Antibody replacements against a helix-turn-helix protein

A proline, with its compact nonpolar ring, stands out in one helix of the site studied here. The target is a helix-turn-helix protein from Alphaproteobacteria, and the site also includes an acidic helix and the adjoining loops. The binder is an antibody Fv. Every structure and binding outcome described here is computed rather than measured.

Target sequence: MISIEQIRAARGLLGWSQTDLAEAAGRSLPTIKRLERESDDGSAVSEDVRDAVRAALEKAGVEFIPENGGGAGVRMRKRKR

Starting antibody: VH: QVQLQESGPGLVKPSETLSLTCTVSGFSVSSADWHWVRQAPGKGLEWLGVIYRDGVTDYNTPFTSRLTISVDTSKNQFSLKLSSVTAADTAVYYCARLPTIGSHHWGQGTLVTVSS VL: EIVLTQSPDFQSVTPKEKVTITCRASQSISRHLHWYQQKPDQSPKLLIKHASELESGIPSRFSGSGSGTDFTLTINSLEAEDAATYYCQQYDDTPFTFGQGTKLEIK

Predicted starting complex, target first:
Amino acid sequence: MISIEQIRAARGLLGWSQTDLAEAAGRSLPTIKRLERESDDGSAVSEDVRDAVRAALEKAGVEFIPENGGGAGVRMRKRKR
Amino acid sequence: QVQLQESGPGLVKPSETLSLTCTVSGFSVSSADWHWVRQAPGKGLEWLGVIYRDGVTDYNTPFTSRLTISVDTSKNQFSLKLSSVTAADTAVYYCARLPTIGSHHWGQGTLVTVSS
Amino acid sequence: EIVLTQSPDFQSVTPKEKVTITCRASQSISRHLHWYQQKPDQSPKLLIKHASELESGIPSRFSGSGSGTDFTLTINSLEAEDAATYYCQQYDDTPFTFGQGTKLEIK
């Protein structure tokens, strides 16, 4: 499960506002604000919202990196020409 | 193509409720976020609020107690109600689709005058 | 609330001259700012999105720049049809807000 910190960092990589993320995920701005305010607490925001946000960020080129010797992270995916 | 058209009474008495409808053509009202913006005569643009496609609303601070934005999917419309109006609410009212990605669409605007 | 302050409020300009309009935000909004043009009795028209991205169909004489708190709209060679009022608008956070407007007239 991706963390709220990974989501914030992914937005930062894209230069997206919370408004941009809400639009891309098909959700409201208050919903995105609630998601990002709830540090790692998934109980306040539905799984559907988290899935939509992840999908929108991945579609925009973000790659989520799980814990693997180092902490969890994010990076931009390389695209072939 | 996508068209937005405001409709409603052009004259409203003080203390009553201003009620406007925006009819959406060429696009499903359920598939976007919808805004209301107004402009008093000779003044600048003022954002009133938005209804998001999930039904959540956000209203500009001065209007939180008086403003209601709603959607009627069966008529492909969204609407504005502003209660307890005064002369300060006289303005041209615009409905709009203002995505961060893609084209913006504005209605032509409708003047609403608040007068006895 | 994020306040946008435009400068100047009004400018009378000669065709073919370069025009610069500024917009200052009361806090950082990154690049989350649009520019609109509004002619009398018309709805606002989007010119520039995301601070610097020219909207499809807008003449290339229009350009936008800036990030953070300071933004600029530039018209590099003014044409008579550019007489209008120009607004900046932030979409960083609700309530979304507009600048007070800059009116351009032709001398």

Numbering runs sequentially along each chain. Antibody residues are marked heavy or light, and unmarked residues belong to the target. Each mutant is made from and compared with the reference, the best design so far, which at first is the starting antibody.

Q: Is predicted binding diminished by changing heavy Ile101 to Arg?

A: No, it is enhanced. In this CDR-H3 position, isoleucine only grazes the target's Glu23. Arginine lies against Asp20, forms a salt bridge with it and hydrogen bonds to the Gly15 backbone. A long, positive side chain seems well suited to this acidic patch. The mutant becomes the reference.

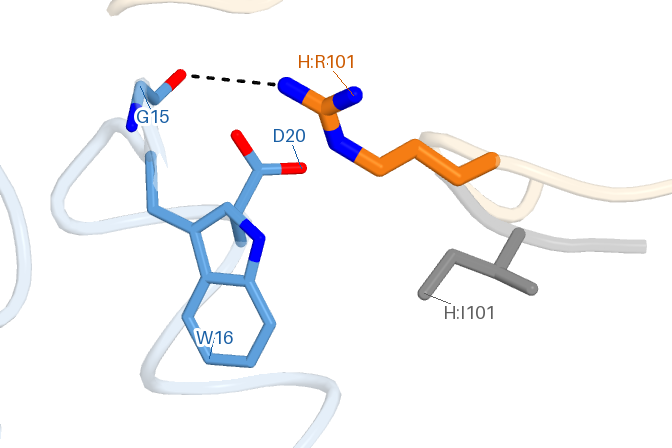
Heavy Ile101 (gray) to Arg (orange), with the target's Gly15, Trp16 and Asp20 in blue. Dashes in these pictures mark polar contacts in a single prediction; the description keeps to bonds found in a majority of the models.

Q: My colleague thinks that heavy Tyr52 to Leu, together with light His32 to Ser, weakens predicted binding. What is your opinion?

A: The prediction agrees, and the loss is large. The CDR-H2 tyrosine covers Ser28, Leu29 and Pro30, while the CDR-L1 histidine touches Ser17 and hydrogen bonds to the Gly15 backbone. The mutant cannot be placed reliably on the target. Losing both rings may remove too much contact surface, but their effects cannot be separated. The reference stays.

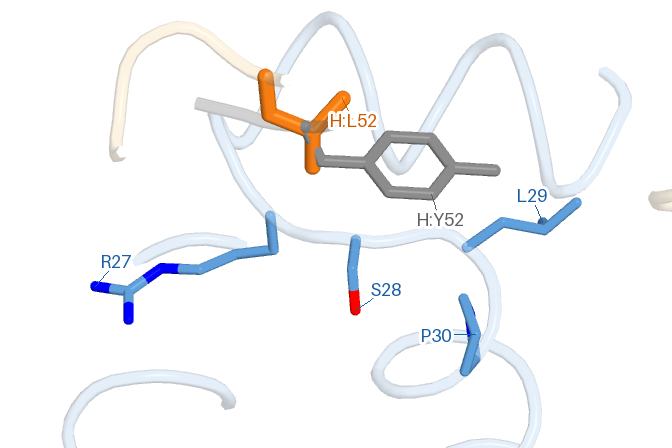
Heavy Tyr52 to Leu, with the target's Arg27, Ser28, Leu29 and Pro30.

Q: Is predicted binding preserved with heavy Arg53 to Val and heavy Thr100 to Val?

A: It is preserved and improved. Heavy Val53 in CDR-H2 rests against Gly26, as the arginine does. Heavy Val100 in CDR-H3 trades threonine's side-chain hydrogen bonds to Asp20 and Glu23 for packing against Thr19 and Asp20, and its backbone still bonds to Glu23. Light Tyr91 also gains contact with Ser17. Either replacement could be responsible, and both enter the reference.

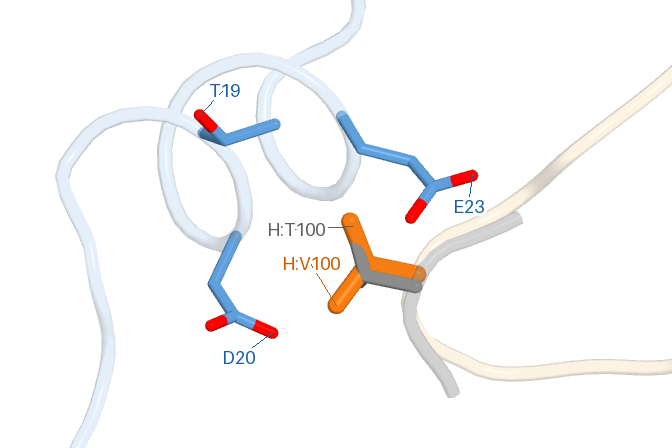
Heavy Thr100 to Val, with the target's Thr19, Asp20 and Glu23.

Q: Is modelled binding diminished by heavy Val56 to Ile with heavy Arg101 to Leu?

A: Yes, greatly. In the reference, heavy Val56 in CDR-H2 lies against Ser28 and Pro30, and heavy Arg101 pairs with Asp20. The mutant has no dependable bound arrangement. Leucine cannot form the salt bridge, which makes it the likelier cause, though this pair alone does not prove it. Neither replacement is kept.

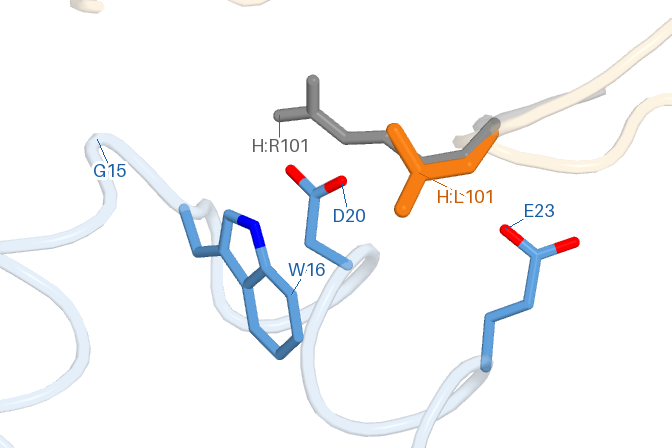
Heavy Arg101 to Leu, overlaid on the reference pose with the target's Gly15, Trp16, Asp20 and Glu23.

Q: Is it true, as my colleague thinks, that the light Tyr91 to Asn mutant is predicted to bind more poorly than the reference?

A: Yes, it is. This CDR-L3 tyrosine leans on Ser17 and bonds to Thr19 through its backbone, whereas asparagine hardly reaches Thr19. The backbone of light Asp92 picks up a bond to Thr19, light His32 exchanges its bonds to the Gly15 and Ser17 backbone for one to Asp20, and heavy Val100 loses contact with Asp20. The ring may therefore help position its neighbours, and it is retained.

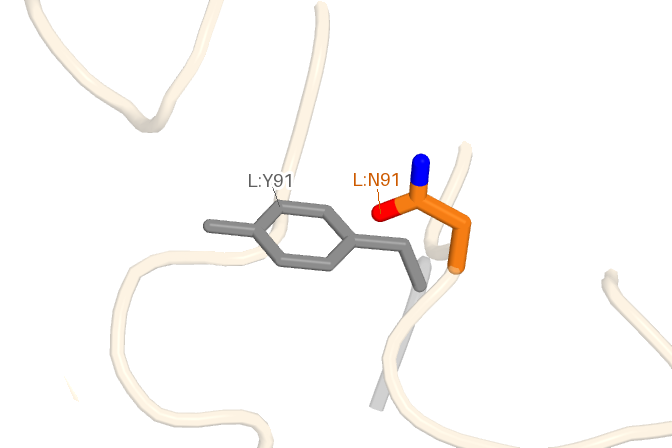
Light Tyr91 to Asn, with the reference antibody overlaid on the mutant's pose.

Q: Is computed binding preserved with heavy Tyr52 to Asp and heavy Val56 to Gln?

A: No, it is sharply reduced. Both original residues touch Ser28 and Pro30. In the mutant the antibody shifts: the aspartate hydrogen bonds to Ser28 and Thr31, the glutamine meets Arg34, and neither covers Pro30. Heavy Val53 also leaves Gly26. The new polar contacts apparently cannot make up for the lost packing, and the reference stands.

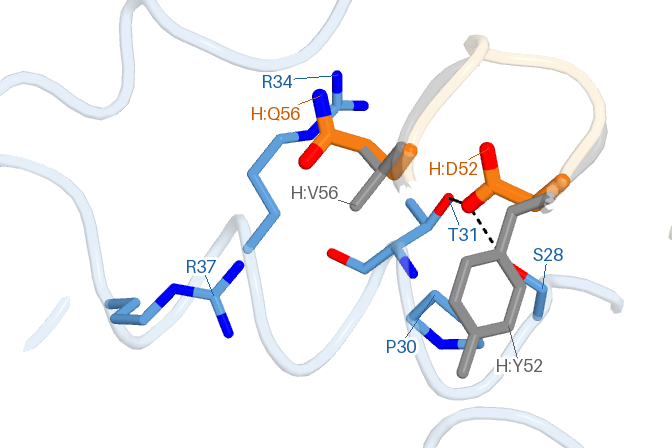
Heavy Tyr52 to Asp and heavy Val56 to Gln, overlaid in the mutant's pose with the target's Ser28, Pro30, Thr31 and Arg34.

Q: Does light Tyr91 to Glu diminish predicted binding?

A: Yes, severely. The ring that meets Ser17 is gone, and no trustworthy complex emerges to show new contacts. A negative charge near Asp20 might add repulsion to the cost of losing the ring. Tyrosine stays.

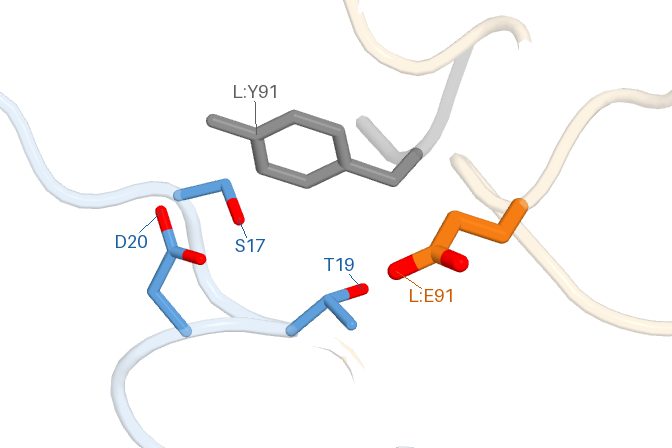
Light Tyr91 to Glu, with the target's Ser17, Thr19 and Asp20.

Q: My colleague expects heavy Tyr52 to Met to give poorer modelled binding than the reference. Do you agree?

A: Yes, and by a wide margin. The mutant's position on the target is uncertain. Methionine is nonpolar, but its flexible chain probably cannot replace a flat ring spanning Ser28, Leu29 and Pro30. Here a change at heavy position 52 is enough by itself to cause the loss, and it is discarded.

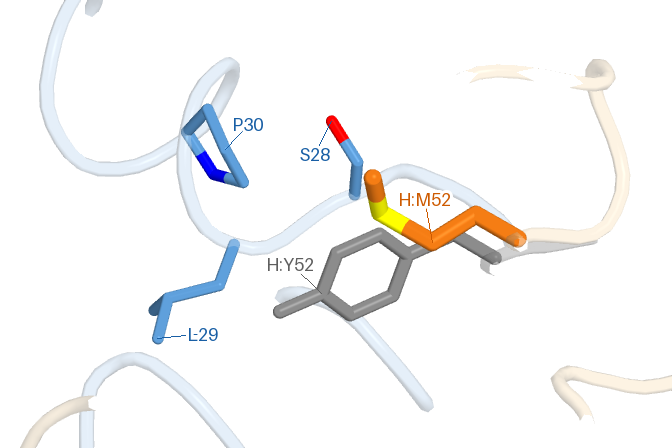
Heavy Tyr52 to Met, overlaid on the reference pose with the target's Ser28, Leu29 and Pro30.

Q: Is predicted binding preserved in the heavy Arg101 to Asn mutant?

A: No, it is much reduced. Arginine supplies the salt bridge to Asp20, and with asparagine no convincing bound structure appears. Polarity alone seems insufficient here, since asparagine has neither the charge nor the reach. The reference keeps arginine.

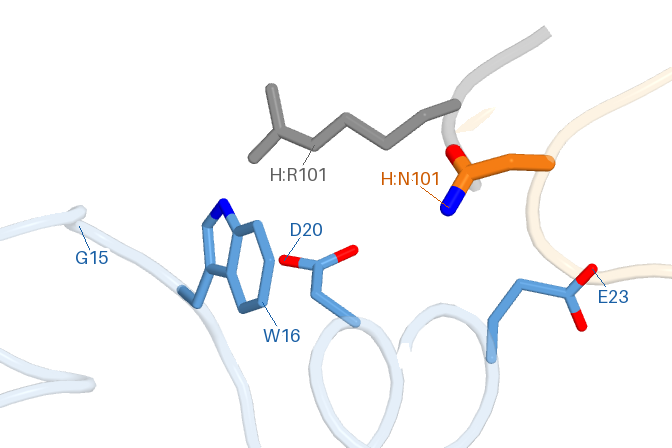
Heavy Arg101 to Asn, with the target's Gly15, Trp16, Asp20 and Glu23.

Q: Is computed binding diminished by heavy Val56 to Ile with heavy Val100 to Thr?

A: No, it is about the same. Isoleucine touches Ser28 and Pro30 just as valine does. Threonine keeps the Thr19 contact and swaps packing against Asp20 for hydrogen bonds to Asp20 and Glu23. Both positions seem to accept similar branched side chains, although opposing effects could be cancelling. The reference is unchanged.

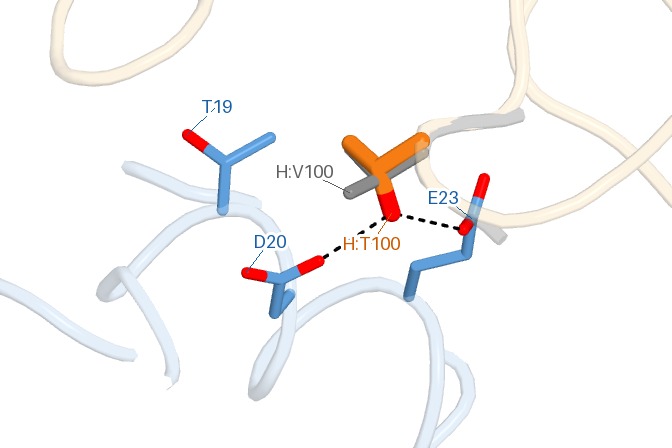
Heavy Val100 to Thr, with the target's Thr19, Asp20 and Glu23.

Q: Is my colleague correct that heavy Tyr52 to Phe with heavy Val53 to Lys lowers predicted affinity?

A: Yes, it is lower. Phenylalanine still covers Ser28, Leu29 and Pro30, and lysine still meets Gly26, so the local contacts do not explain the decline. Farther away, light His32 loses its hydrogen bonds to the Gly15 and Ser17 backbone, which may contribute. Neither replacement can be singled out, and neither is kept.

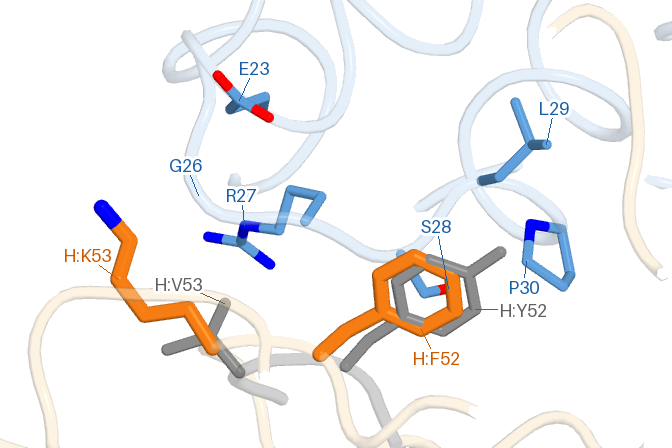
Heavy Tyr52 to Phe and heavy Val53 to Lys, with the target's Gly26, Ser28, Leu29 and Pro30.

Q: Is modelled binding preserved on changing heavy Asp33 to Phe?

A: Yes, and it improves. This CDR-H1 aspartate makes no lasting contact, and in the starting antibody it sits near the similarly charged Glu23. Phenylalanine settles against Ala22 and Glu23, probably adding useful surface while removing repulsion. The gain comes even though heavy Val53 no longer rests on Gly26, nor heavy Asp54 on Ser28. This mutant becomes the reference.

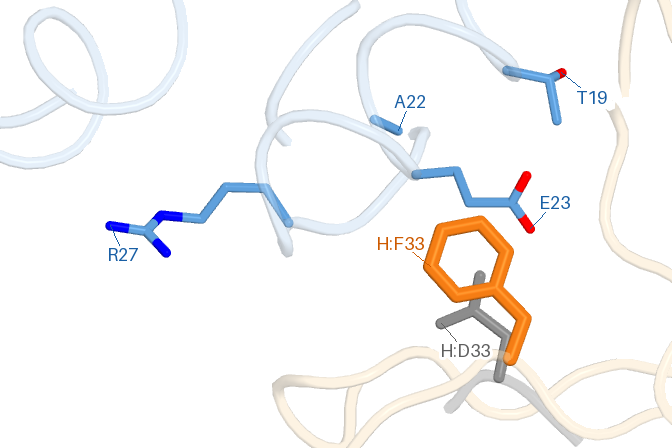
Heavy Asp33 to Phe, with the target's Thr19, Ala22, Glu23 and Arg27.

Q: Is predicted binding diminished in the heavy Asp58 to Met mutant?

A: Yes, it is diminished. The CDR-H2 aspartate only brushes Leu29 and Pro30, and methionine makes fuller contact with both. However, the hydrogen bonds from heavy Asp54 to Ser28 and from light Tyr91 to Thr19 disappear, and light Phe96 leaves Leu29. The local gain seems to cost more elsewhere, so aspartate stays.

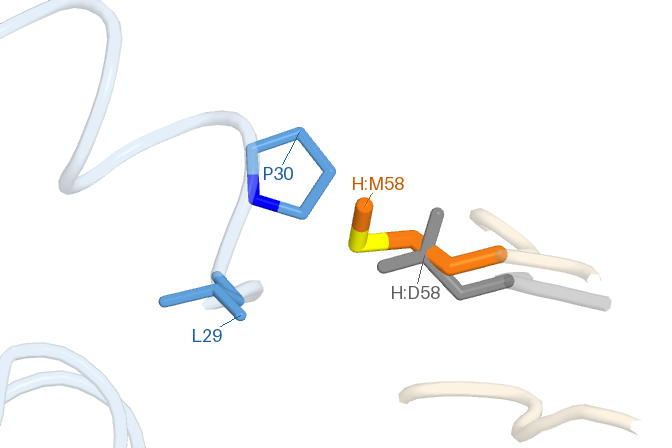
Heavy Asp58 to Met, with the target's Leu29 and Pro30.

Q: My colleague suspects that heavy Arg101 to Ile weakens computed binding. Is that so?

A: Yes, markedly. Restoring the starting isoleucine removes the Asp20 salt bridge and puts no stable contact in its place. Heavy Val100 also loses Thr19, and light Phe96 loses Leu29. The other accepted replacements apparently do not make arginine dispensable, and it remains.

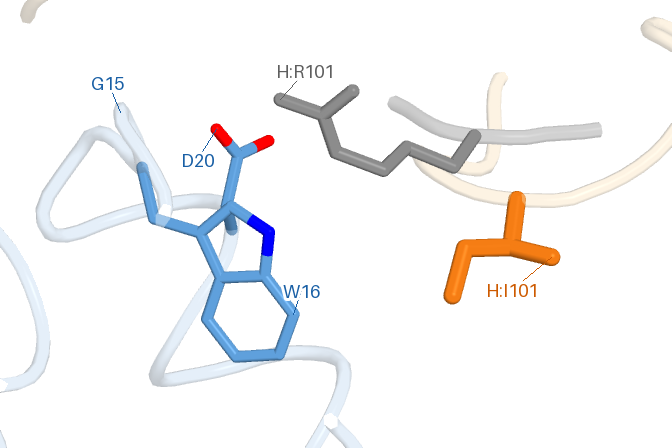
Heavy Arg101 to Ile, with the target's Gly15, Trp16 and Asp20.

Q: Is predicted binding preserved with light Tyr91 to Arg?

A: No, it is reduced. In place of tyrosine's packing against Ser17 and backbone bond to Thr19, arginine merely skims Ser17, Thr19 and Glu23. Heavy Asp54 loses its bond to Ser28, light His32 its bond to Gly15, and light Phe96 its contact with Leu29. A positive charge near an acidic helix seems of little use unless it is placed to pair with it. The reference stays.

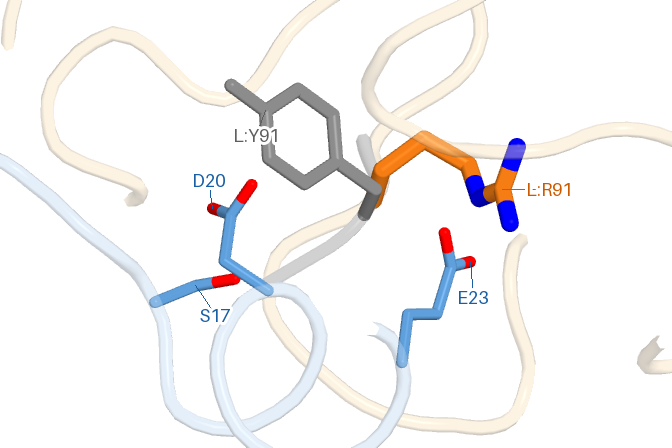
Light Tyr91 to Arg, with the target's Ser17, Asp20 and Glu23.

Q: Is modelled binding diminished by heavy Val56 to Met with light Arg31 to Ser?

A: No, it is essentially unchanged. Methionine maintains contact with Ser28 and Pro30, and neither residue at light position 31 in CDR-L1 engages the target steadily. Heavy Val53 and heavy Asp54 regain their packing against Gly26 and Ser28, respectively, without clear benefit. The pair is not carried forward.

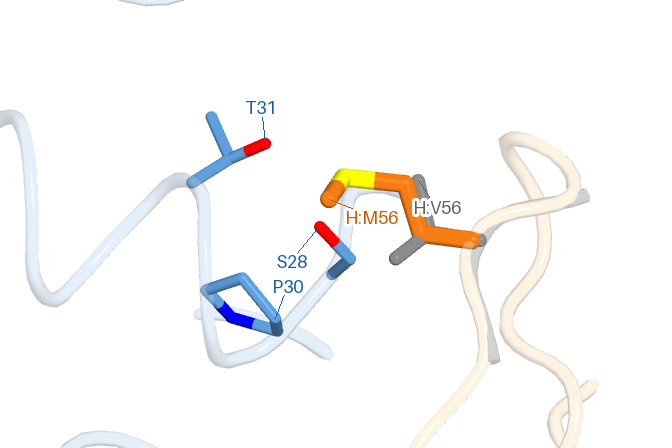
Heavy Val56 to Met, with the target's Ser28, Pro30 and Thr31.

The best design overall carries heavy Asp33 to Phe, heavy Arg53 to Val, heavy Thr100 to Val and heavy Ile101 to Arg, with the light chain unchanged. It is predicted to bind far better than the starting antibody, and its interface is modelled with moderate confidence.

Final antibody: VH: QVQLQESGPGLVKPSETLSLTCTVSGFSVSSAFWHWVRQAPGKGLEWLGVIYVDGVTDYNTPFTSRLTISVDTSKNQFSLKLSSVTAADTAVYYCARLPVRGSHHWGQGTLVTVSS VL: EIVLTQSPDFQSVTPKEKVTITCRASQSISRHLHWYQQKPDQSPKLLIKHASELESGIPSRFSGSGSGTDFTLTINSLEAEDAATYYCQQYDDTPFTFGQGTKLEIK

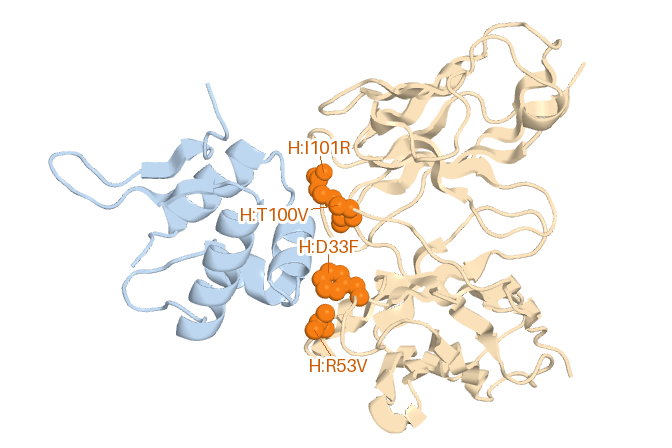
The final complex, with the target pale blue, the antibody pale orange and the side chains that differ from the start as orange spheres.

Along the target's acidic helix, the predictions favor arginine at heavy 101 to pair with Asp20, and phenylalanine over aspartate at heavy 33 to cover Ala22 and Glu23. Heavy 100 appears to suit a small branched residue, valine or threonine, with its backbone bonded to Glu23.

Around Pro30, they favor tyrosine at heavy 52, supported by a nonpolar residue at heavy 56, where valine, isoleucine and methionine all seem acceptable. Beside Ser17 and Thr19, they favor tyrosine at light 91. The modelled interface is completed by heavy Asp54 bonding to Ser28, light His32 bonding to the Gly15 and Ser17 backbone, light Asp93 pairing with Lys33, and light Phe96 resting on Thr19 and Leu29, though none of these is tested alone.

The predictions argue against uncharged replacements for heavy Arg101, against trading either tyrosine for a flexible or polar chain, and against added packing, as with methionine at heavy 58, that comes at the expense of established contacts elsewhere.